# Reading a minibinder interface on a bacterial phosphatase

The target is a bacterial protein containing a phosphotyrosine protein phosphatase I domain. The site lies near its C-terminus, where helices and adjoining loops present a mix of hydrophobic and charged side chains. A 76-residue minibinder meets it mainly with two helices, called helix 1 and helix 2 here.

Target sequence: MATEVPQRKFKTLFLCTANAERSILAEYLLRKEGGDRFEVYSGGTAPSGTVHPLAVEILRNDYHVDASDARSKSWEEFQGEEFDFVITLCDAAREQTPDWPGQPIIAHWSSRNPAETAGDAADVRHAFFEVAEEIHRRIQLFVALPIEKLDLLRLKAATHEIGTG

Starting binder: DRRREYRELVEEVIIHVLRVPDEAARRGASRRDIRQFIEFIAQLSGFLDADDDDAYERIQRIQSRFRRLLRRLASQ

The two are predicted to dock like this:
């Protein structure tokens, strides 16, 4: 019953503060790795309104993903929608996210904000790559999980464990 | 049911090693080794999805390689 997943996609929402860097990376990387199994969205608790150009560039150049249509947008666009998973990428988003209908699995995969990296442009670009690699590893693990076979308690634990490293 | 017990044991192992790739990357482990480890987890998960007796034999055949790689990543 709770472990039965129909042929519909796993609806997944990534949240961070600005919805300009980390949650954009996560959205497009899960869309790439999850294929037809996942329906993926992202949002911000305080959206900047502009996607960071390095997020789009890293996705295109290092992961061969076209994110030119990415938008920085508020989680309020998804208000009332039911998700299977809601994954926060920064502490502020974790503290500010609402109660979601449908009892989604909530997980926190904390990641640093690469745009706040000290140094020159090369340092910031390197930080974007390292953050994208971290998020990509977590996503590869997430899509590898036997989601349809794990009971709810184990699925919650597995989703949580992915982000604790 | 022996098959159910073994399946639950493999699931438990998978859950306990999910943090290894991030920890290994932070310690500077090779990207190739980390990718191979993630591929092993995907293989274990795929065998559980198949849910047949052949899956357990396939898991046993990769077991020593998986443990060796885990040890290398954990001790980096």
């Amino acid at each position: 019953m709770a472990t039965e997943v129909p042929q519909r996609k796993f609806k997944t929402l990534f949240l961070c503060t600005a919805n300009a860097e980390r949650s954009i990376l996560a959205e497009y990387l899960l869309r790439k790795e999850g294929g037809d199994r996942f329906e993926v969205y992202s949002g911000g608790t305080a959206p900047s309104g502009t996607v960071h150009p390095l997020a789009v560039e890293i996705l295109r150049n290092d992961y061969h993903v076209d994110a030119s249509d990415a938008r920085s947008k508020s989680w309020e666009e998804f208000q009332g929608e039911e998700f299977d998973f809601v994954i926060t990428l920064c502490d502020a988003a974790r503290e500010q996210t609402p109660d979601w209908p449908g009892q989604p699995i909530i997980a926190h995969w904390s990641s640093r904000n690469p745009a706040e990296t000290a140094g020159d442009a090369a340092d910031v670009r390197h930080a974007f790559f390292e953050v994208a690699e971290e998020i990509h590893r977590r996503i590869q693990l997430f899509v590898a999980l036997p989601i349809e076979k794990l009971d709810l308690l184990r699925l919650k634990a597995a989703t949580h464990e992915i982000g604790t490293g | 049911d022996r098959r159910r017990e073994y399946r639950e044991l493999v699931e438990e192992v998978i859950i306990h090693v999910l943090r290894v790739p991030d920890e290994a990357a932070r310690r500077g482990a090779s990207r190739r080794d980390i990718r191979q480890f993630i591929e092993f987890i995907a293989q274990l998960s795929g065998f559980l999805d198949a849910d047949d007796d052949d899956a357990y034999e396939r898991i046993q055949r990769i077991q020593s390689r998986f443990r060796r790689l885990l040890r290398r990543l954990a001790s980096q």

All the structures and binding outcomes below come from a model, and none is an experimental measurement. Each mutant is made from the best design so far and compared with it, and its edits are dropped unless noted. Edits are always in the binder.

## Helix 1 and the target's charged residues

Q: Binder Arg7 sits near the like-charged target Lys149, while Asp22 forms salt bridges with target Arg137 and Arg138. What does R7A/D22Y do?

A: Predicted binding is greatly reduced, and the model cannot place the binder with confidence. Tyrosine cannot replace those salt bridges, a plausible cause, though the two edits are not separated.

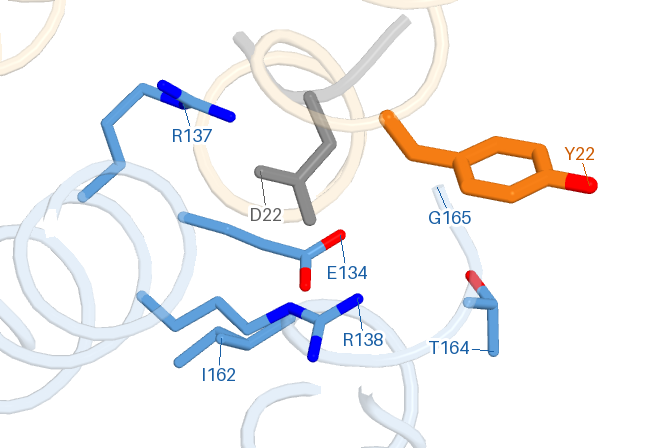
D22Y overlaid on the earlier pose near target Glu134, Arg137 and Arg138, with the old side chain gray, the new one orange and target residues blue. Each close-up shows one of several predicted models, with close polar atoms joined by dashes; the text counts only contacts that most of the models share.

Q: Binder Ala25 only grazes target Arg137. What happens with A25G?

A: The mutant is a much poorer predicted binder. Glycine grazes Arg137 too, so the local contacts explain little. Its flexibility may weaken helix 1, and across the interface binder Ser45 loses a hydrogen bond to the target.

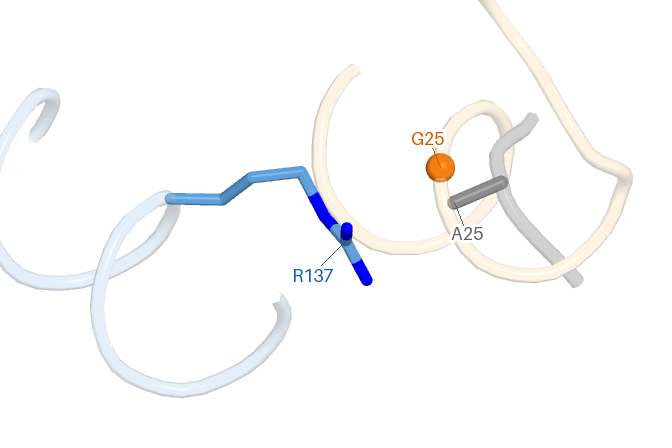
A25G beside target Arg137.

Q: Binder Leu18 nestles among target Leu141, Leu145, Ala158, Glu161 and Ile162. How does L18W fare?

A: Predicted affinity is far lower. Tryptophan reaches target Ala144 and hydrogen-bonds to the Leu141 backbone, but leaves Ala158 and Glu161. The ring is probably too bulky to sit where leucine does.

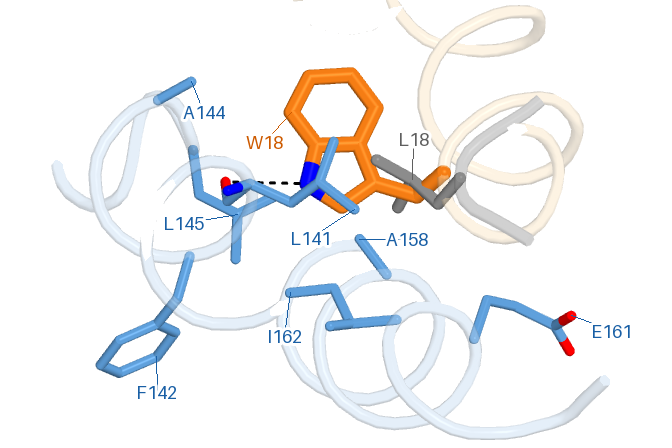
L18W among target Leu141, Leu145, Ala158 and Ile162.

Q: Binder Arg19 makes a salt bridge with target Glu161. What is the effect of R19Q?

A: Predicted binding is reduced. Glutamine still touches Glu161 and hydrogen-bonds to it, which suggests that the positive charge itself matters opposite this carboxylate.

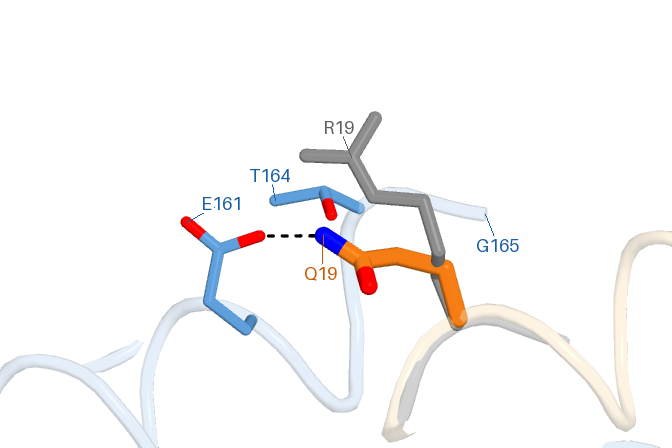
R19Q near target Glu161, Thr164 and Gly165.

Q: Binder Pro21 rests on target Leu141, and Asp22 pairs with target Arg137 and Arg138. What about P21L/D22E?

A: Predicted affinity falls sharply. Leu21 keeps the Leu141 contact, but Glu22 lies against target Ile162 and makes neither salt bridge. The right charge may not be enough on a longer side chain, although replacing the proline could also reshape the helix.

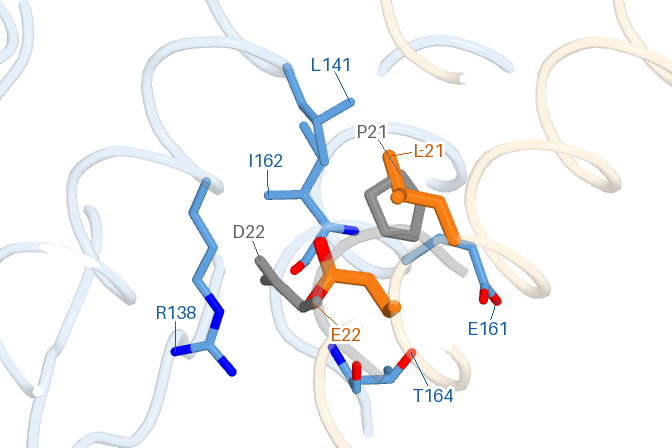
P21L/D22E near target Arg138, Leu141 and Ile162, with the old binder overlaid on the new pose.

## Contacts with the target's loops

Q: Binder Arg26 hydrogen-bonds to the backbone of target Gly165. Ser45, on helix 2, does the same with target Ala144 and touches Pro146. What follows from R26V/S45G?

A: This is a far poorer predicted binder, with no reliable bound structure. Neither new side chain can donate a hydrogen bond, and both favor helices less than the residues they replace. Either edit could be responsible.

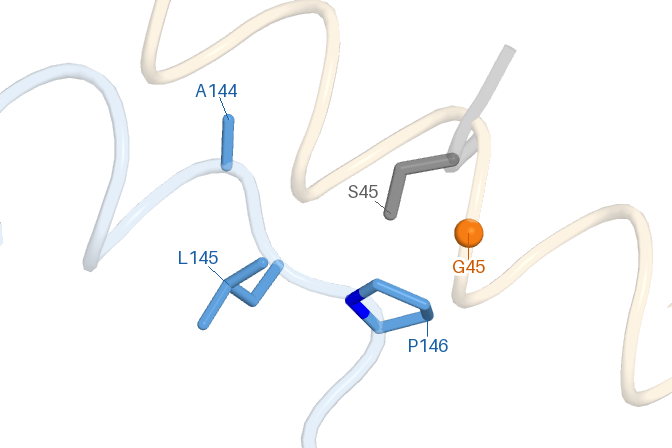
S45G overlaid on the earlier pose beside target Ala144, Leu145 and Pro146.

Q: Binder Ile15 lies against target Arg154 and Ala158, and Asp49 sits in a loop near the like-charged target Glu148. How does I15Y/D49K compare?

A: Predicted affinity is lower. Tyr15 covers target Ala157, Ala158 and Glu161 instead, while Lys49 touches Pro146 and approaches target Arg37. The charge swap may just trade one repulsion for another, and the aromatic ring could also be a poor fit.

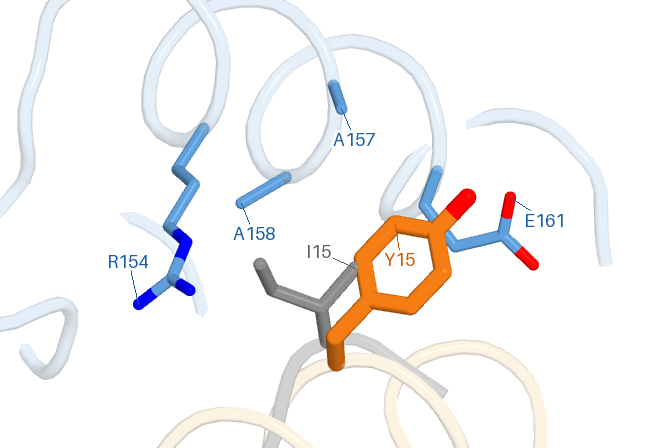
I15Y near target Arg154, Ala157, Ala158 and Glu161.

## The middle of helix 1

Q: Binder Val13 has no lasting contact with the target. What does V13L do?

A: Predicted binding is improved, and V13L is carried forward. Leu13 makes no lasting contact either, but binder Ile15 and Arg19 now press against target Glu161, and Ala25 against Arg137, while some contacts with Leu150 and Arg154 fade. The effect is presumably indirect: leucine suits a helix better than valine and may steady the binding face.

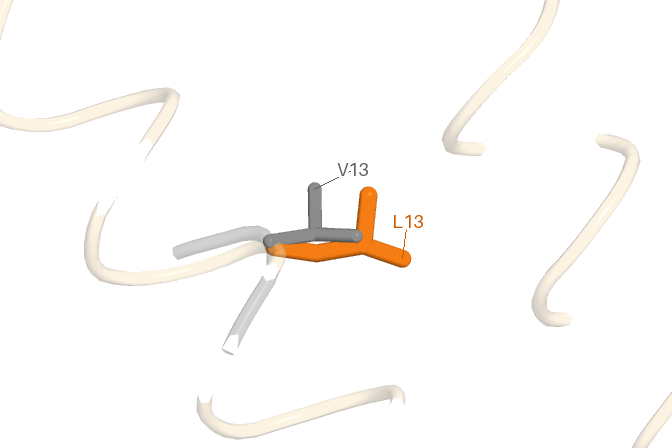
V13L, with no target residue close enough to draw.

Q: In this design, binder Arg7 hydrogen-bonds to the backbone of target Lys149, and Ile15 covers target Ala157, Ala158 and Glu161. What comes of R7L/I15R?

A: Predicted affinity is much lower. Leu7 has no stable contact, and Arg15 keeps only Ala157 while bringing its charge close to target Arg154. Repulsion, thinner packing and the missing hydrogen bond may all contribute.

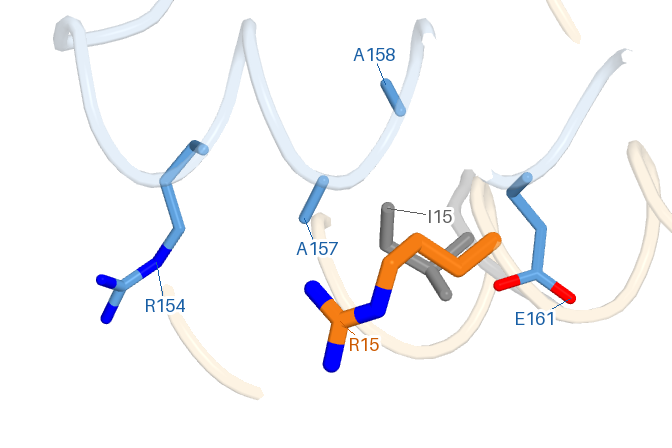
I15R near target Arg154, Ala157, Ala158 and Glu161.

Q: I15L/D22A alters that same isoleucine, along with the aspartate that bridges target Arg137 and Arg138. What is the result?

A: The mutant is a poorer predicted binder. Leu15 keeps target Ala157 and Ala158 but not Glu161, and Ala22 hardly reaches Arg137. The lost salt bridges look like the larger chemical cost, though this pair alone cannot show it.

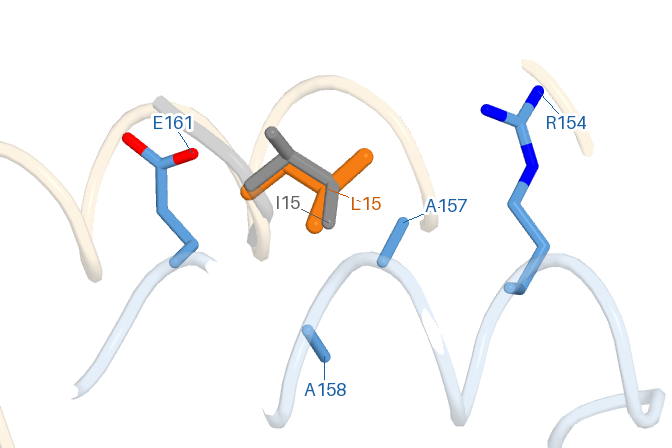
I15L near target Arg154, Ala157, Ala158 and Glu161.

## Along helix 2

Q: Binder Ser45 now sits against target Pro146. How does S45H fare?

A: Predicted binding is greatly reduced. Histidine still touches Pro146, but nearby, binder Ile41 moves from target Ala144 to Leu141. A ring this close to the target's backbone probably nudges helix 2 out of place.

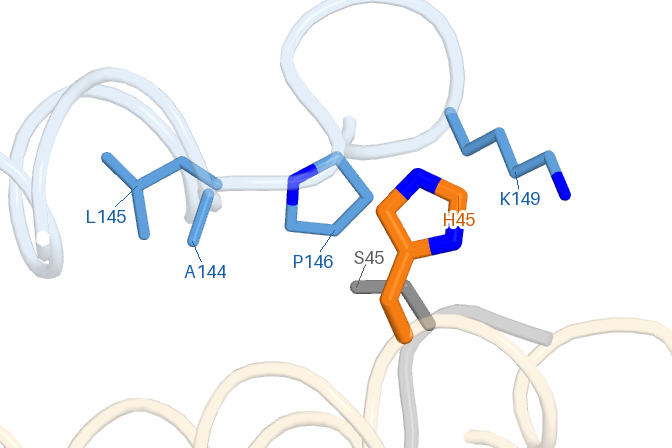
S45H beside target Ala144, Leu145, Pro146 and Lys149.

Q: Binder Ile38 contacts target Gln140 and Leu141, and Leu48 spans target Pro146, Lys149 and Leu150. What happens with I38V/L48A?

A: Predicted affinity is lower. Val38 keeps both partners, whereas Ala48 retains only Lys149. Uncovering the hydrophobic Pro146 and Leu150 is the likelier cause.

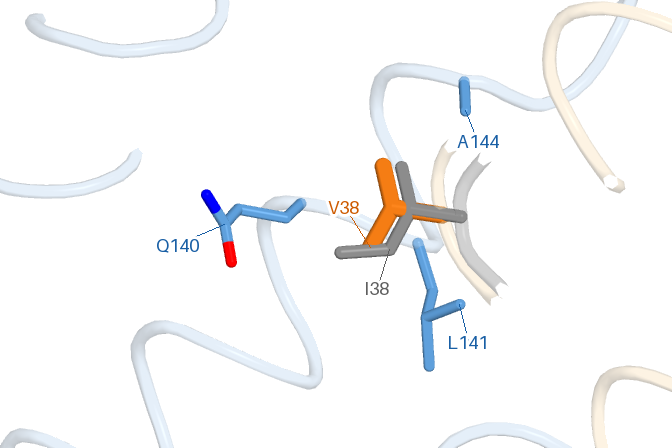
I38V near target Gln140, Leu141 and Ala144.

Q: Binder Ile34 lies against target Arg137, one turn from Ile38 and its contacts with Gln140 and Leu141. What about I34L/I38V?

A: This mutant is a better predicted binder, and both edits join V13L in the best design so far. Leu34 and Val38 keep the same partners, and binder Ser45 regains its hydrogen bond to target Ala144, though Arg26 loses its bond to Gly165. Helix 2 may settle more comfortably, but neither edit is tested alone. The result also supports blaming L48A in the previous mutant.

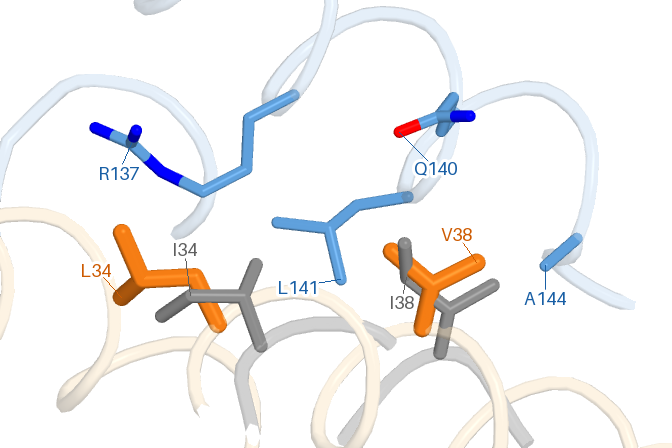
I34L/I38V near target Arg137, Gln140, Leu141 and Ala144.

## Small side chains facing the target's helix

Q: Binder Pro21 still rests on target Leu141. What is the effect of P21T?

A: Predicted binding is reduced. Threonine touches Leu141 as well, so the contacts offer no clear explanation. Proline may give helix 1 a shape that neither threonine nor the earlier leucine reproduces.

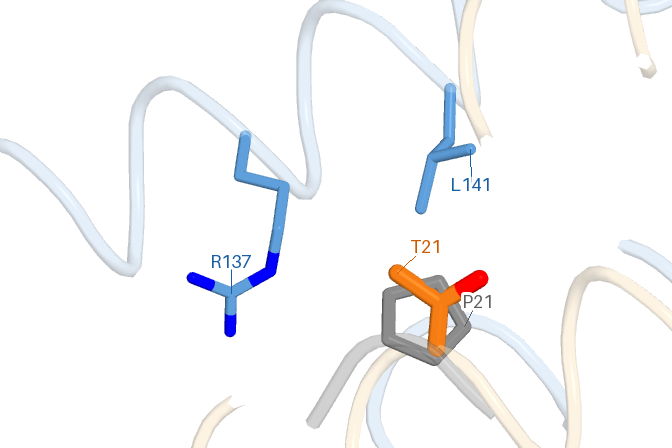
P21T near target Arg137 and Leu141.

Q: Binder Ala42, on helix 2, just brushes target Ala144. What does A42M do?

A: Predicted binding is essentially unchanged, so alanine stays. Methionine also only brushes Ala144, suggesting that its extra length finds nothing to fill or to bump into.

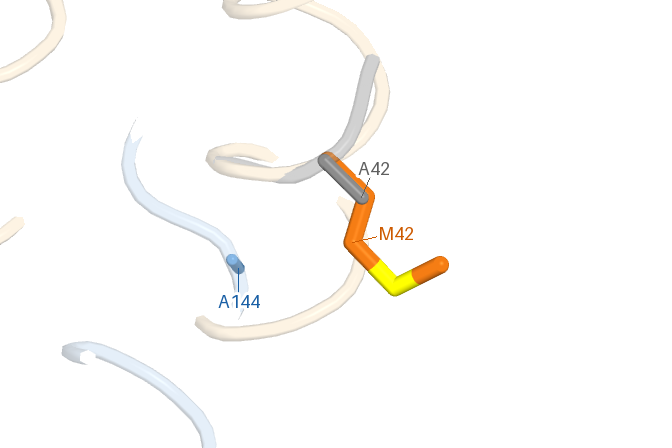
A42M beside target Ala144.

Q: Binder Ala25 is again only lightly in contact with target Arg137. How does A25T compare?

A: Predicted affinity is far lower. Threonine makes fuller contact with Arg137, but binder Ile41 leaves target Leu145 and Ser45 loses its hydrogen bond. Both threonine and glycine are poorer helix formers than alanine, which may explain why such different replacements each cost so much.

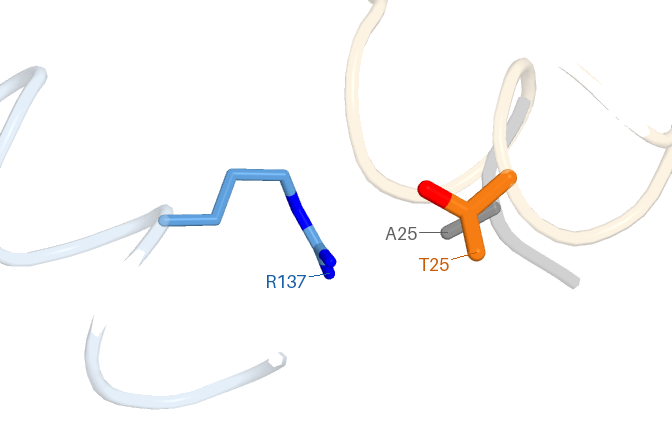
A25T beside target Arg137.

## The hydrophobic center

Q: Binder Leu18 now touches target Leu141, Ala158, Glu161 and Ile162. What happens with L18V?

A: Predicted affinity is about the same, and leucine is retained. Valine gives up Leu141, which binder Ile41 now contacts, and Arg26 recovers its bond to target Gly165. The interface seems able to adjust to a smaller residue here, though not to tryptophan.

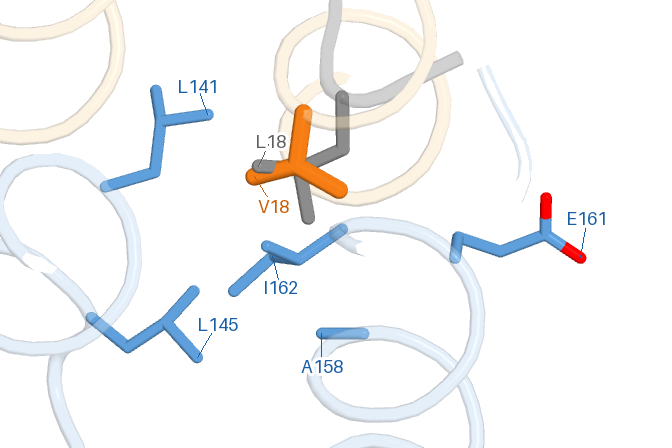
L18V among target Leu141, Ala158, Glu161 and Ile162.

Q: I15L/L18V combines that edit with one at binder Ile15, which covers target Ala157, Ala158 and Glu161. What is the result?

A: Predicted binding is again little changed, and neither edit is kept. Leu15 covers the two alanines, while Val18 touches Glu161 and Ile162. Leucine thus appears acceptable at position 15, pointing to D22A as the likely problem in I15L/D22A.

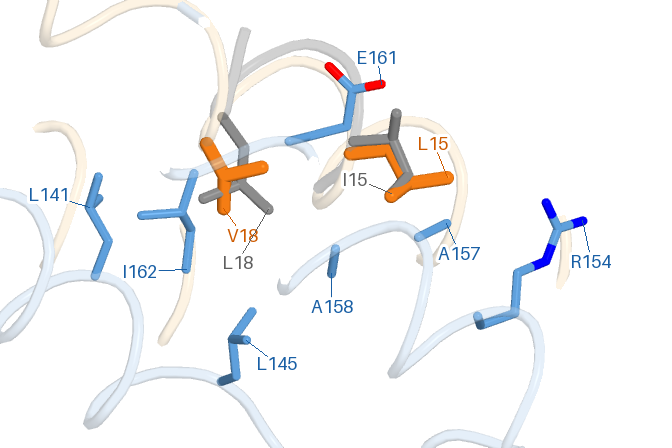
I15L/L18V near target Leu141, Ala157, Ala158, Glu161 and Ile162.

## What this target wants

The best design overall is V13L/I34L/I38V, a far better predicted binder than the starting design, with a confidently modelled interface.

Final binder: DRRREYRELVEELIIHVLRVPDEAARRGASRRDLRQFVEFIAQLSGFLDADDDDAYERIQRIQSRFRRLLRRLASQ

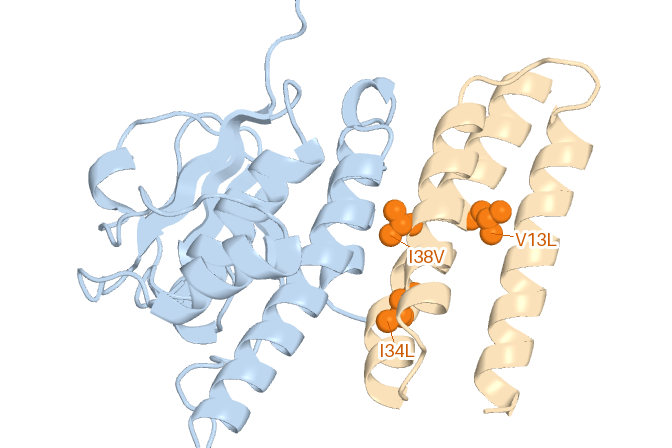
The final complex, with the target pale blue, the binder pale orange and side chains that differ from the start as orange spheres.

The predictions favor an aliphatic core. Binder positions 15 and 18 take medium-sized hydrophobic side chains against target Leu141, Ala157, Ala158 and Ile162. On helix 2, Leu34, Val38 and Ile41 follow the target from Arg137 to Leu145, and Leu48 covers Pro146 and Leu150.

Around that core, they favor matched charges: binder Asp22 facing target Arg137 and Arg138, and Arg19 facing Glu161. The final model also pairs binder Glu11 and Glu12 with target Arg154, and Arg31 with Glu133, though these positions go untested. Binder Pro21, Ala25 and Ser45 are best kept compact and as they are, and leucine is preferred at position 13, away from the target.

The predictions argue against bulky rings at positions 18 and 45, glycine or threonine at 25, and removing the charge at 19. Less certainly, since the evidence comes from paired edits, they also argue against replacing Asp22, shortening Leu48, or putting arginine or tyrosine at position 15.